The starting design was a nanobody directed at the small ubiquitin-related modifier (SUMO) of Coccomyxa. Every structure and binding effect described here is a computational prediction, with no experimental measurement behind it.

Target: MADEEATQAPQQDVKPEIKQDVQHLTLTVVHQDGSRVPFRVKRTTLFDKLFKAYCQKKSLDQNTLVFMGSDGQRLNAHQTPAEFDMEDGDTIEVQTHAIGGRC

Starting nanobody: QVQLQESGGGLVQAGGSLRLSCAASGRTSIINSMGWFRQAPGKEREFVAAIDWYEGSTNYADSVKGRFTISRDNAKNTVYLQMNSLKPEDTAVYYCAAMMISVDDDLSAYWGQGTQVTVSS

Computed backbone of the complex, before any changes:
Amino acid sequence: MADEEATQAPQQDVKPEIKQDVQHLTLTVVHQDGSRVPFRVKRTTLFDKLFKAYCQKKSLDQNTLVFMGSDGQRLNAHQTPAEFDMEDGDTIEVQTHAIGGRC
Amino acid sequence: QVQLQESGGGLVQAGGSLRLSCAASGRTSIINSMGWFRQAPGKEREFVAAIDWYEGSTNYADSVKGRFTISRDNAKNTVYLQMNSLKPEDTAVYYCAAMMISVDDDLSAYWGQGTQVTVSS
Repeated sequence: MADEEATQAPQQDVKPEIKQDVQHLTLTVVHQDGSRVPFRVKRTTLFDKLFKAYCQKKSLDQNTLVFMGSDGQRLNAHQTPAEFDMEDGDTIEVQTHAIGGRC
Repeated sequence: QVQLQESGGGLVQAGGSLRLSCAASGRTSIINSMGWFRQAPGKEREFVAAIDWYEGSTNYADSVKGRFTISRDNAKNTVYLQMNSLKPEDTAVYYCAAMMISVDDDLSAYWGQGTQVTVSS
């Protein structure tokens, strides 16, 4: 029972998963320092939830970060992966605001 | 997409030690943490230990703290469970798990086939 907080790991006979379901995808947030954190999200998940999960894991302030899609498009908290036709394995680049402001 | 291969199980006398290994292959870039669970006959599968893939922080079930140590070899995509001071109560099938962070509470784990550990009194 000590592990149920970390995952909703199967308490019973869960079959090995060959493929989750089609509504989920893995998006990897790549920091400008090269570090990577993969997340499993739904196509309809607001980016706000992903950004908060990332910032909690990295102990960063969301207001200091800019998240970018693969085409260099800025991703905003109220948008979703579906709005950008994101697919499993896509990356999100995260950058720190520089003093003097770009991105 | 992720395949897990456990090894290192076997028969050992109480007070002895074993080291389990779990090698991950396939799309390992999606893994956030790896860990071990165990299931004794007639019991539910229970958590044993886990290690964060990138940060290296560890977490243990109370029943194994101080006796078991989880570690990771980044170059080999392998996690280890060093089991010391083994007790008959540690007898179980030990399963390796590779876990992802799910933003929406959905289950996201891959499981190995299990390796038997038997501790004789």

Residues are numbered sequentially along each chain, not by an antibody scheme. CDR3 lay along a target strand, with binder I101 and V103 making backbone hydrogen bonds to target R40. I101 packed against target F39 and K57, and V103 against target F39, V41, K49 and L50. Binder D104 hydrogen-bonded to target T45 and the K42 backbone and formed a salt bridge with K49. From CDR1, R27 paired with target D88, and I30 rested on target T26. Each round was compared with the best design so far, termed the reference.

## Round 1

Compared with the starting design, the binder carrying Y54→L + I101→R + S108→I showed a large loss of predicted affinity. No reliable pose was found. Y54 in CDR2 had only grazed target R36 and P38, whereas I101 had packed on target F39 and S108 had hydrogen-bonded to target R40. The three effects could not be separated.

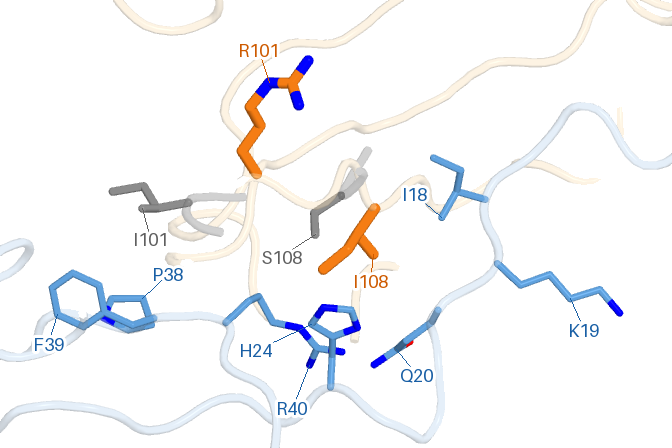
S108→I and I101→R near target H24, F39 and R40, with old side chains in gray, new ones in orange and target residues in blue. Each close-up shows one of several predicted models, with close polar atoms joined by dashes; some don't hold up in repeat predictions, and the text doesn't count them.

## Round 2

The predicted effect of N32→R + M99→G + D105→R on affinity was strongly detrimental, and the binder had no well-defined placement. Only N32 had made steady contact, packing on target P38 and hydrogen-bonding to its backbone. Added positive charge may have suited this lysine- and arginine-rich surface poorly, but no mutation was tested alone.

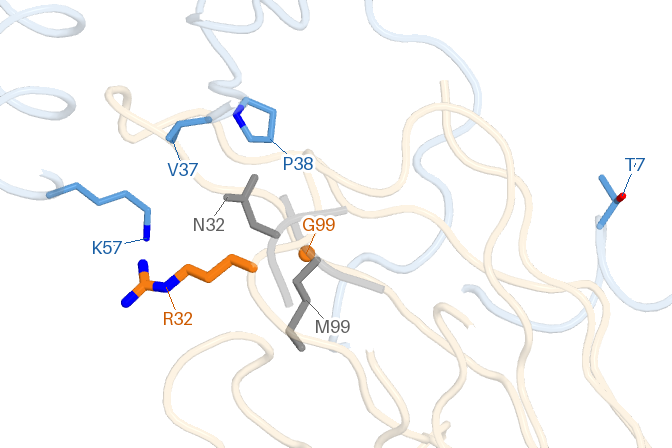
N32→R and M99→G with target V37, P38 and K57.

## Round 3

Our model estimated that I101→D greatly diminished binding, leaving no dependable pose. Isoleucine had covered target F39 and K57. A short carboxylate is costly to bury against an aromatic ring, which probably outweighed any attraction to the lysine.

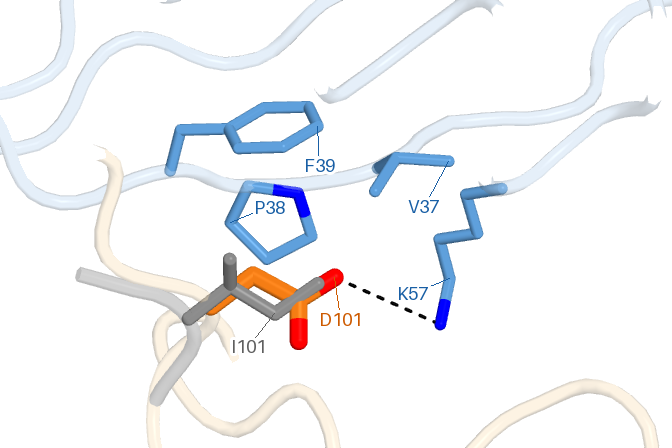
I101→D beside target F39 and K57.

## Round 4

M100→Q, within CDR3, was predicted to favor binding, and this design became the reference. Methionine had packed on target T26, while glutamine only brushed T26 and R40. The pose shifted, and binder Y54 gained packing on target R36. A polar amide may suit these polar neighbors, although its own contacts did not explain the gain.

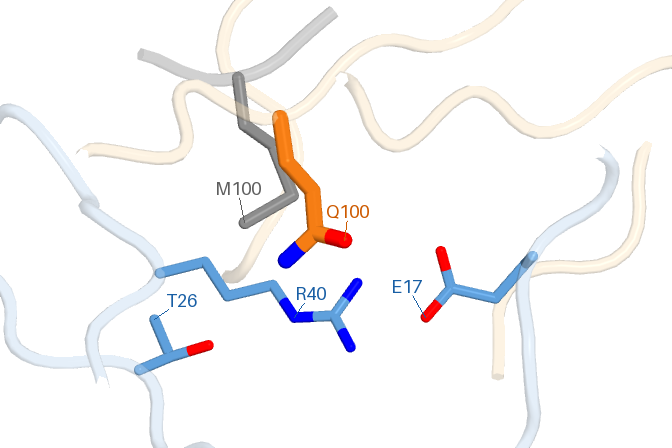
M100→Q with target T26 and R40.

## Round 5

For S33→T + D104→W + S108→A, the computed consequence for complex formation was a large loss, with no trustworthy pose. Neither serine had steady contacts in the reference. D104 had engaged target K42, T45 and K49, so replacing its carboxylate with a bulky indole was the likeliest cause, though it was not isolated.

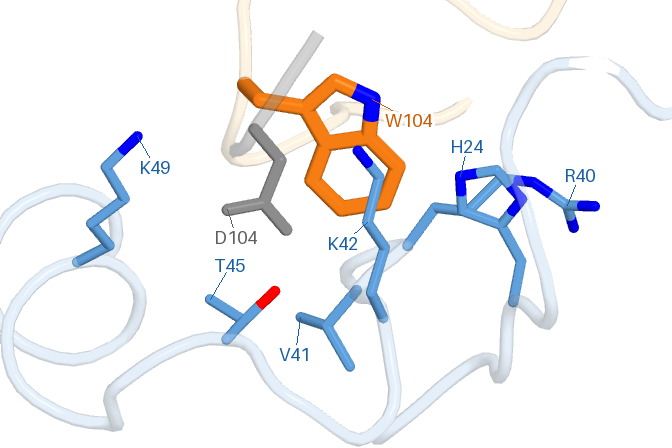
D104→W among target K42, T45 and K49.

## Round 6

Relative to the reference, the binder carrying I101→R alone showed a steep drop in predicted affinity. In a shifted pose, arginine kept the F39 packing and the backbone bond to target R40, but brought positive charge close to target K57. Since aspartate had also fared badly, the position appeared to need a hydrophobic side chain rather than either charge.

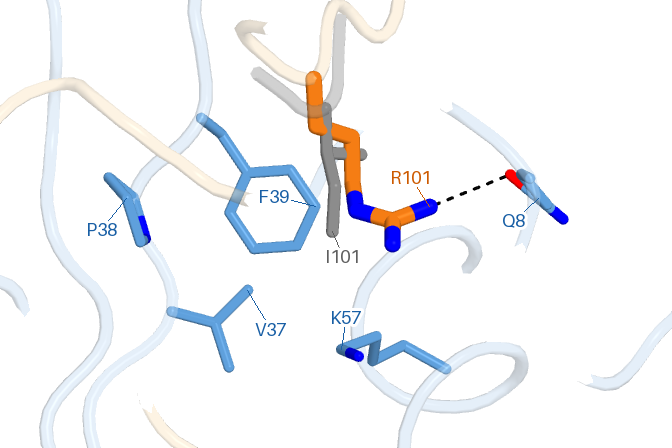
I101→R beside target F39 and K57.

## Round 7

The expected effect of I101→T + S102→T + S108→Q was severely detrimental. T101 retained target F39 and the R40 backbone bond but lost K57. The pose moved, T102 packed on target R40, Q108 skimmed it, and binder Q100 gained a hydrogen bond to target T26. These additions did not compensate. A smaller, more polar residue at 101 was a plausible but unproven cause.

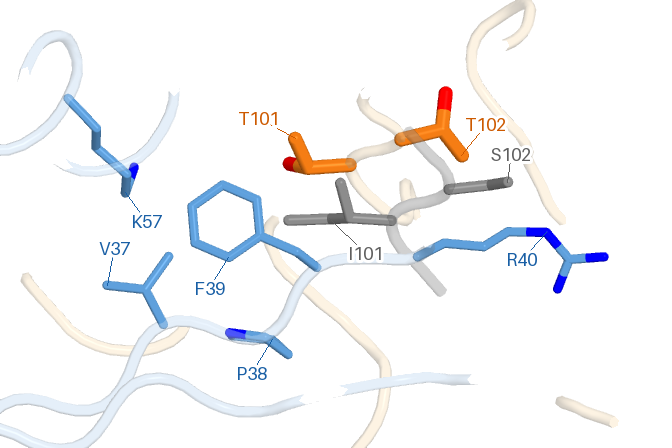
I101→T and S102→T with target F39, R40 and K57.

## Round 8

Our model estimated that L107→I left binding essentially unchanged, and the reference was kept. The pose shifted, but neither residue held a steady target contact, consistent with a conservative exchange at the periphery.

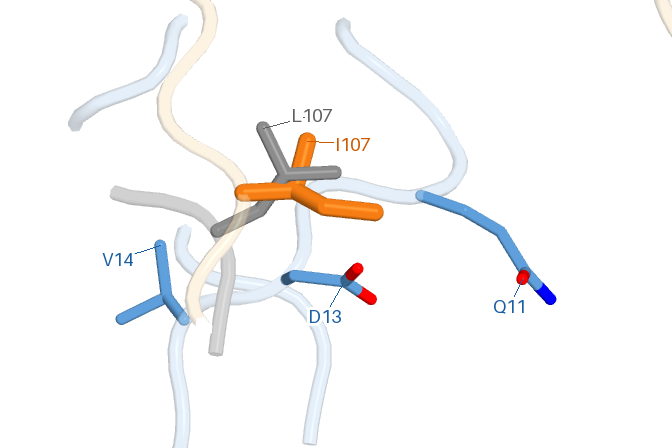
L107→I with target Q11, D13 and V14.

## Round 9

R27→L, within CDR1, was predicted to disfavor binding. Leucine could not replace the salt bridge to target D88 and found no lasting contact. Binder S102 gained packing on target R40 as the pose adjusted, apparently too little to offset the lost ion pair.

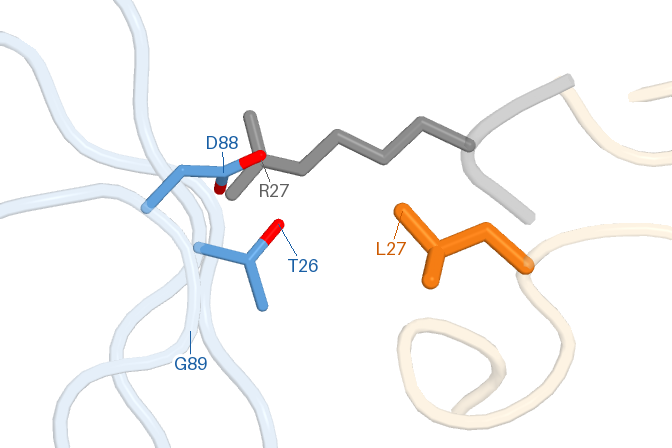
R27→L near target T26, D88 and G89.

## Round 10

The modelled consequence of Y110→K was a loss in binding. Tyrosine, at the end of CDR3, had made no steady contact. Lysine packed on target I18, and in the shifted pose binder Q100 hydrogen-bonded to target T26. These added contacts did not account for the decline.

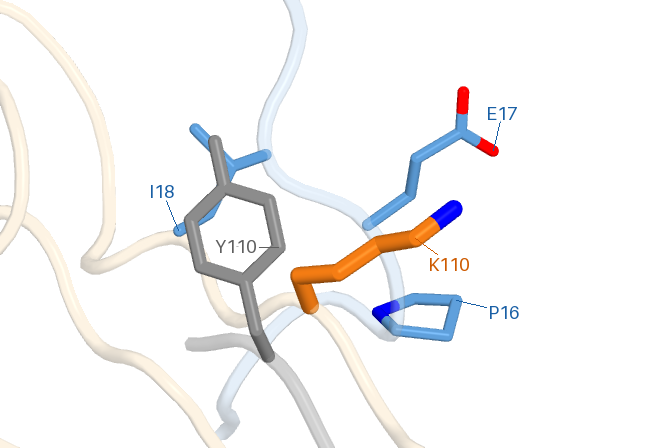
Y110→K with target P16, E17 and I18.

## Round 11

Compared with the reference, the binder carrying Y54→D showed a gain in predicted affinity and replaced it. Tyrosine had packed on target R36 and P38. In a new pose, aspartate packed on target S35 and V37, hydrogen-bonded to S35 and the R36 backbone, and formed a salt bridge with K58. A compact, negatively charged acceptor seemed better matched to these donors than the ring had been.

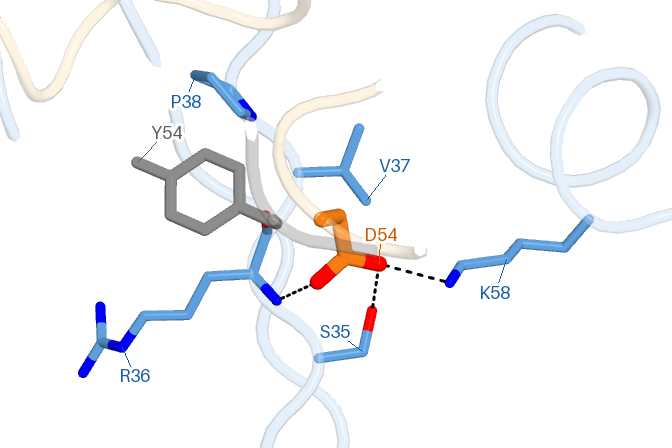
Y54→D among target S35, R36, V37 and K58.

## Round 12

No appreciable effect on affinity was expected from S29→D, and it was not carried forward. Both residues made only glancing contact with target P38, so the added charge apparently had no partner.

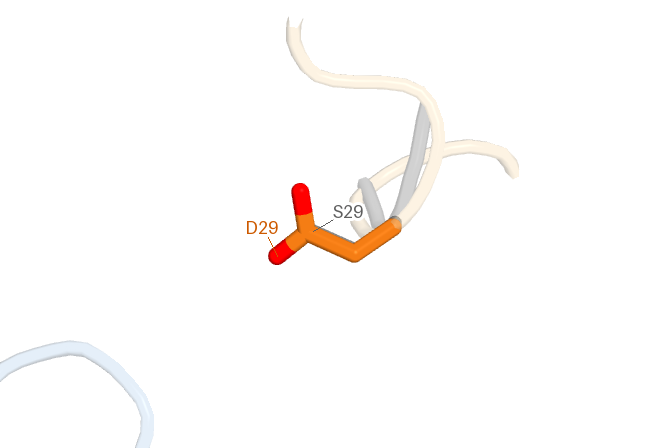
S29→D, with the old binder laid onto the new pose and no target residue close enough to draw.

## Round 13

Our model estimated that I31→L + W53→L + S102→D boosted binding, and all three entered the reference. The pose shifted, but position 31 still only grazed target P38, and position 53 remained without steady contact. Where S102 had lightly touched target R40, aspartate packed against it and formed a salt bridge. This was the most evident explanation, although S102→D was never tested alone.

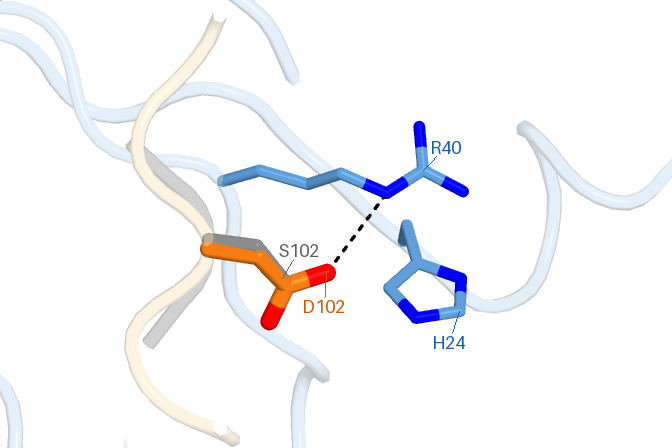
S102→D with target H24 and R40, the old binder laid onto the new pose.

## Round 14

D52→G, within CDR2, was predicted to disfavor binding. It removed a salt bridge to target K57, and in the altered pose binder D54 lost its hydrogen bond to target S35. Binder Y110 and W111 gained packing on target I18 and P16, respectively, without making up the difference. Glycine may also have loosened the loop.

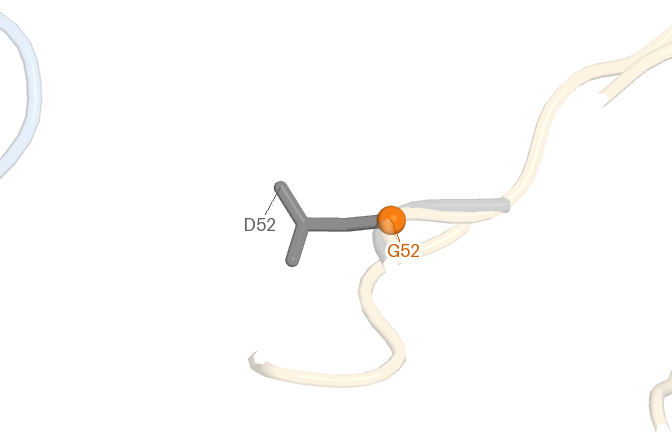
D52→G, with the old binder laid onto the new pose and no target residue within drawing range.

## Round 15

For Y110→P, the computed consequence was weaker complex formation. Neither residue contacted the target steadily, so the interface offered no explanation. Because lysine had also been unfavorable, the tyrosine may have supported the conformation of CDR3.

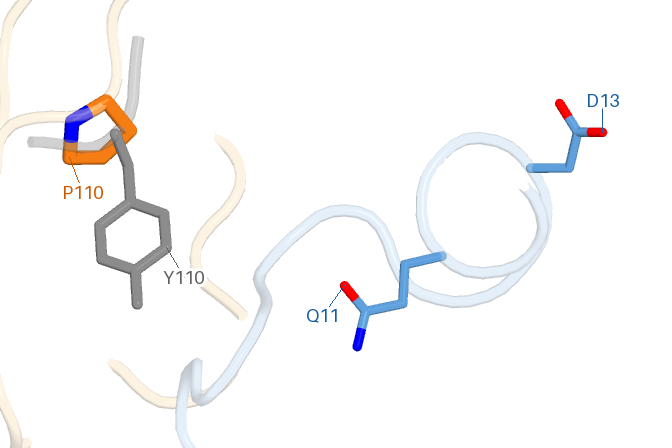
Y110→P with target Q11 and D13.

## Round 16

Against the reference, the binder carrying D104→S showed a large loss of predicted affinity and could no longer be placed with confidence. Aspartate had hydrogen-bonded to target T45 and paired with K49. Serine is small and polar but uncharged. Together with round 5, this suggested that the carboxylate itself was needed.

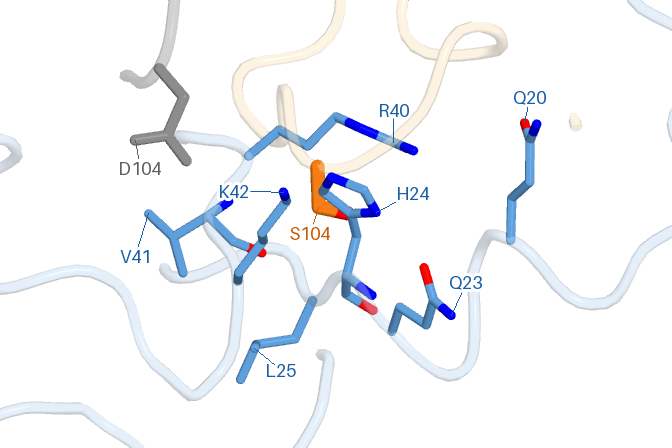
D104→S with target R40, V41 and K42, the variant laid onto the earlier design's pose.

## Final design and target preferences

The best design was that of round 13, carrying I31→L + W53→L + Y54→D + M100→Q + S102→D. It was predicted to bind far better than the start, with a confidently modelled interface.

Final nanobody: QVQLQESGGGLVQAGGSLRLSCAASGRTSILNSMGWFRQAPGKEREFVAAIDLDEGSTNYADSVKGRFTISRDNAKNTVYLQMNSLKPEDTAVYYCAAMQIDVDDDLSAYWGQGTQVTVSS

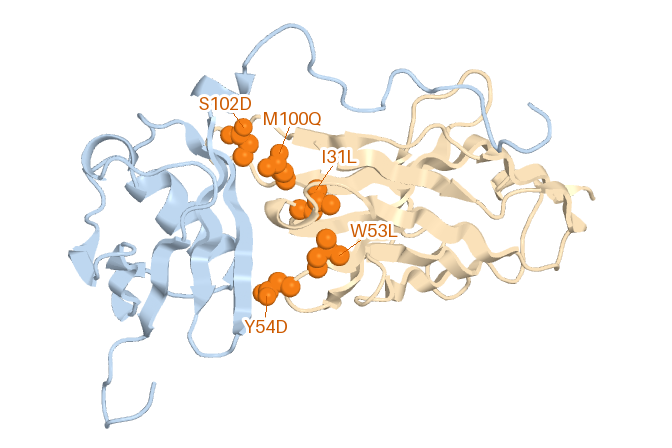
The whole final complex, with the target in pale blue, the binder in pale orange and side chains that differ from the start as orange spheres.

The predictions favored a CDR3 paired with the target backbone at R40 and anchored by hydrophobic side chains: I101 on target F39, and V103, which was never varied, on target F39, V41, K49 and L50. Around this core they favored acidic binder residues facing basic target residues: D52 with K57, D54 and the unvaried E55 with K58, D102 with R40, and D104 with K49. Binder R27 supplied the opposite charge for target D88, and Q100 offered a hydrogen bond to target T26, beside the packing of binder I30.

The predictions argued against charged and probably polar residues at binder position 101, against removing the charges at 27, 52 or 104, and against lysine or proline in place of Y110. Negative charge appeared useful only where it met a specific partner, and additional contacts alone did not ensure a predicted gain.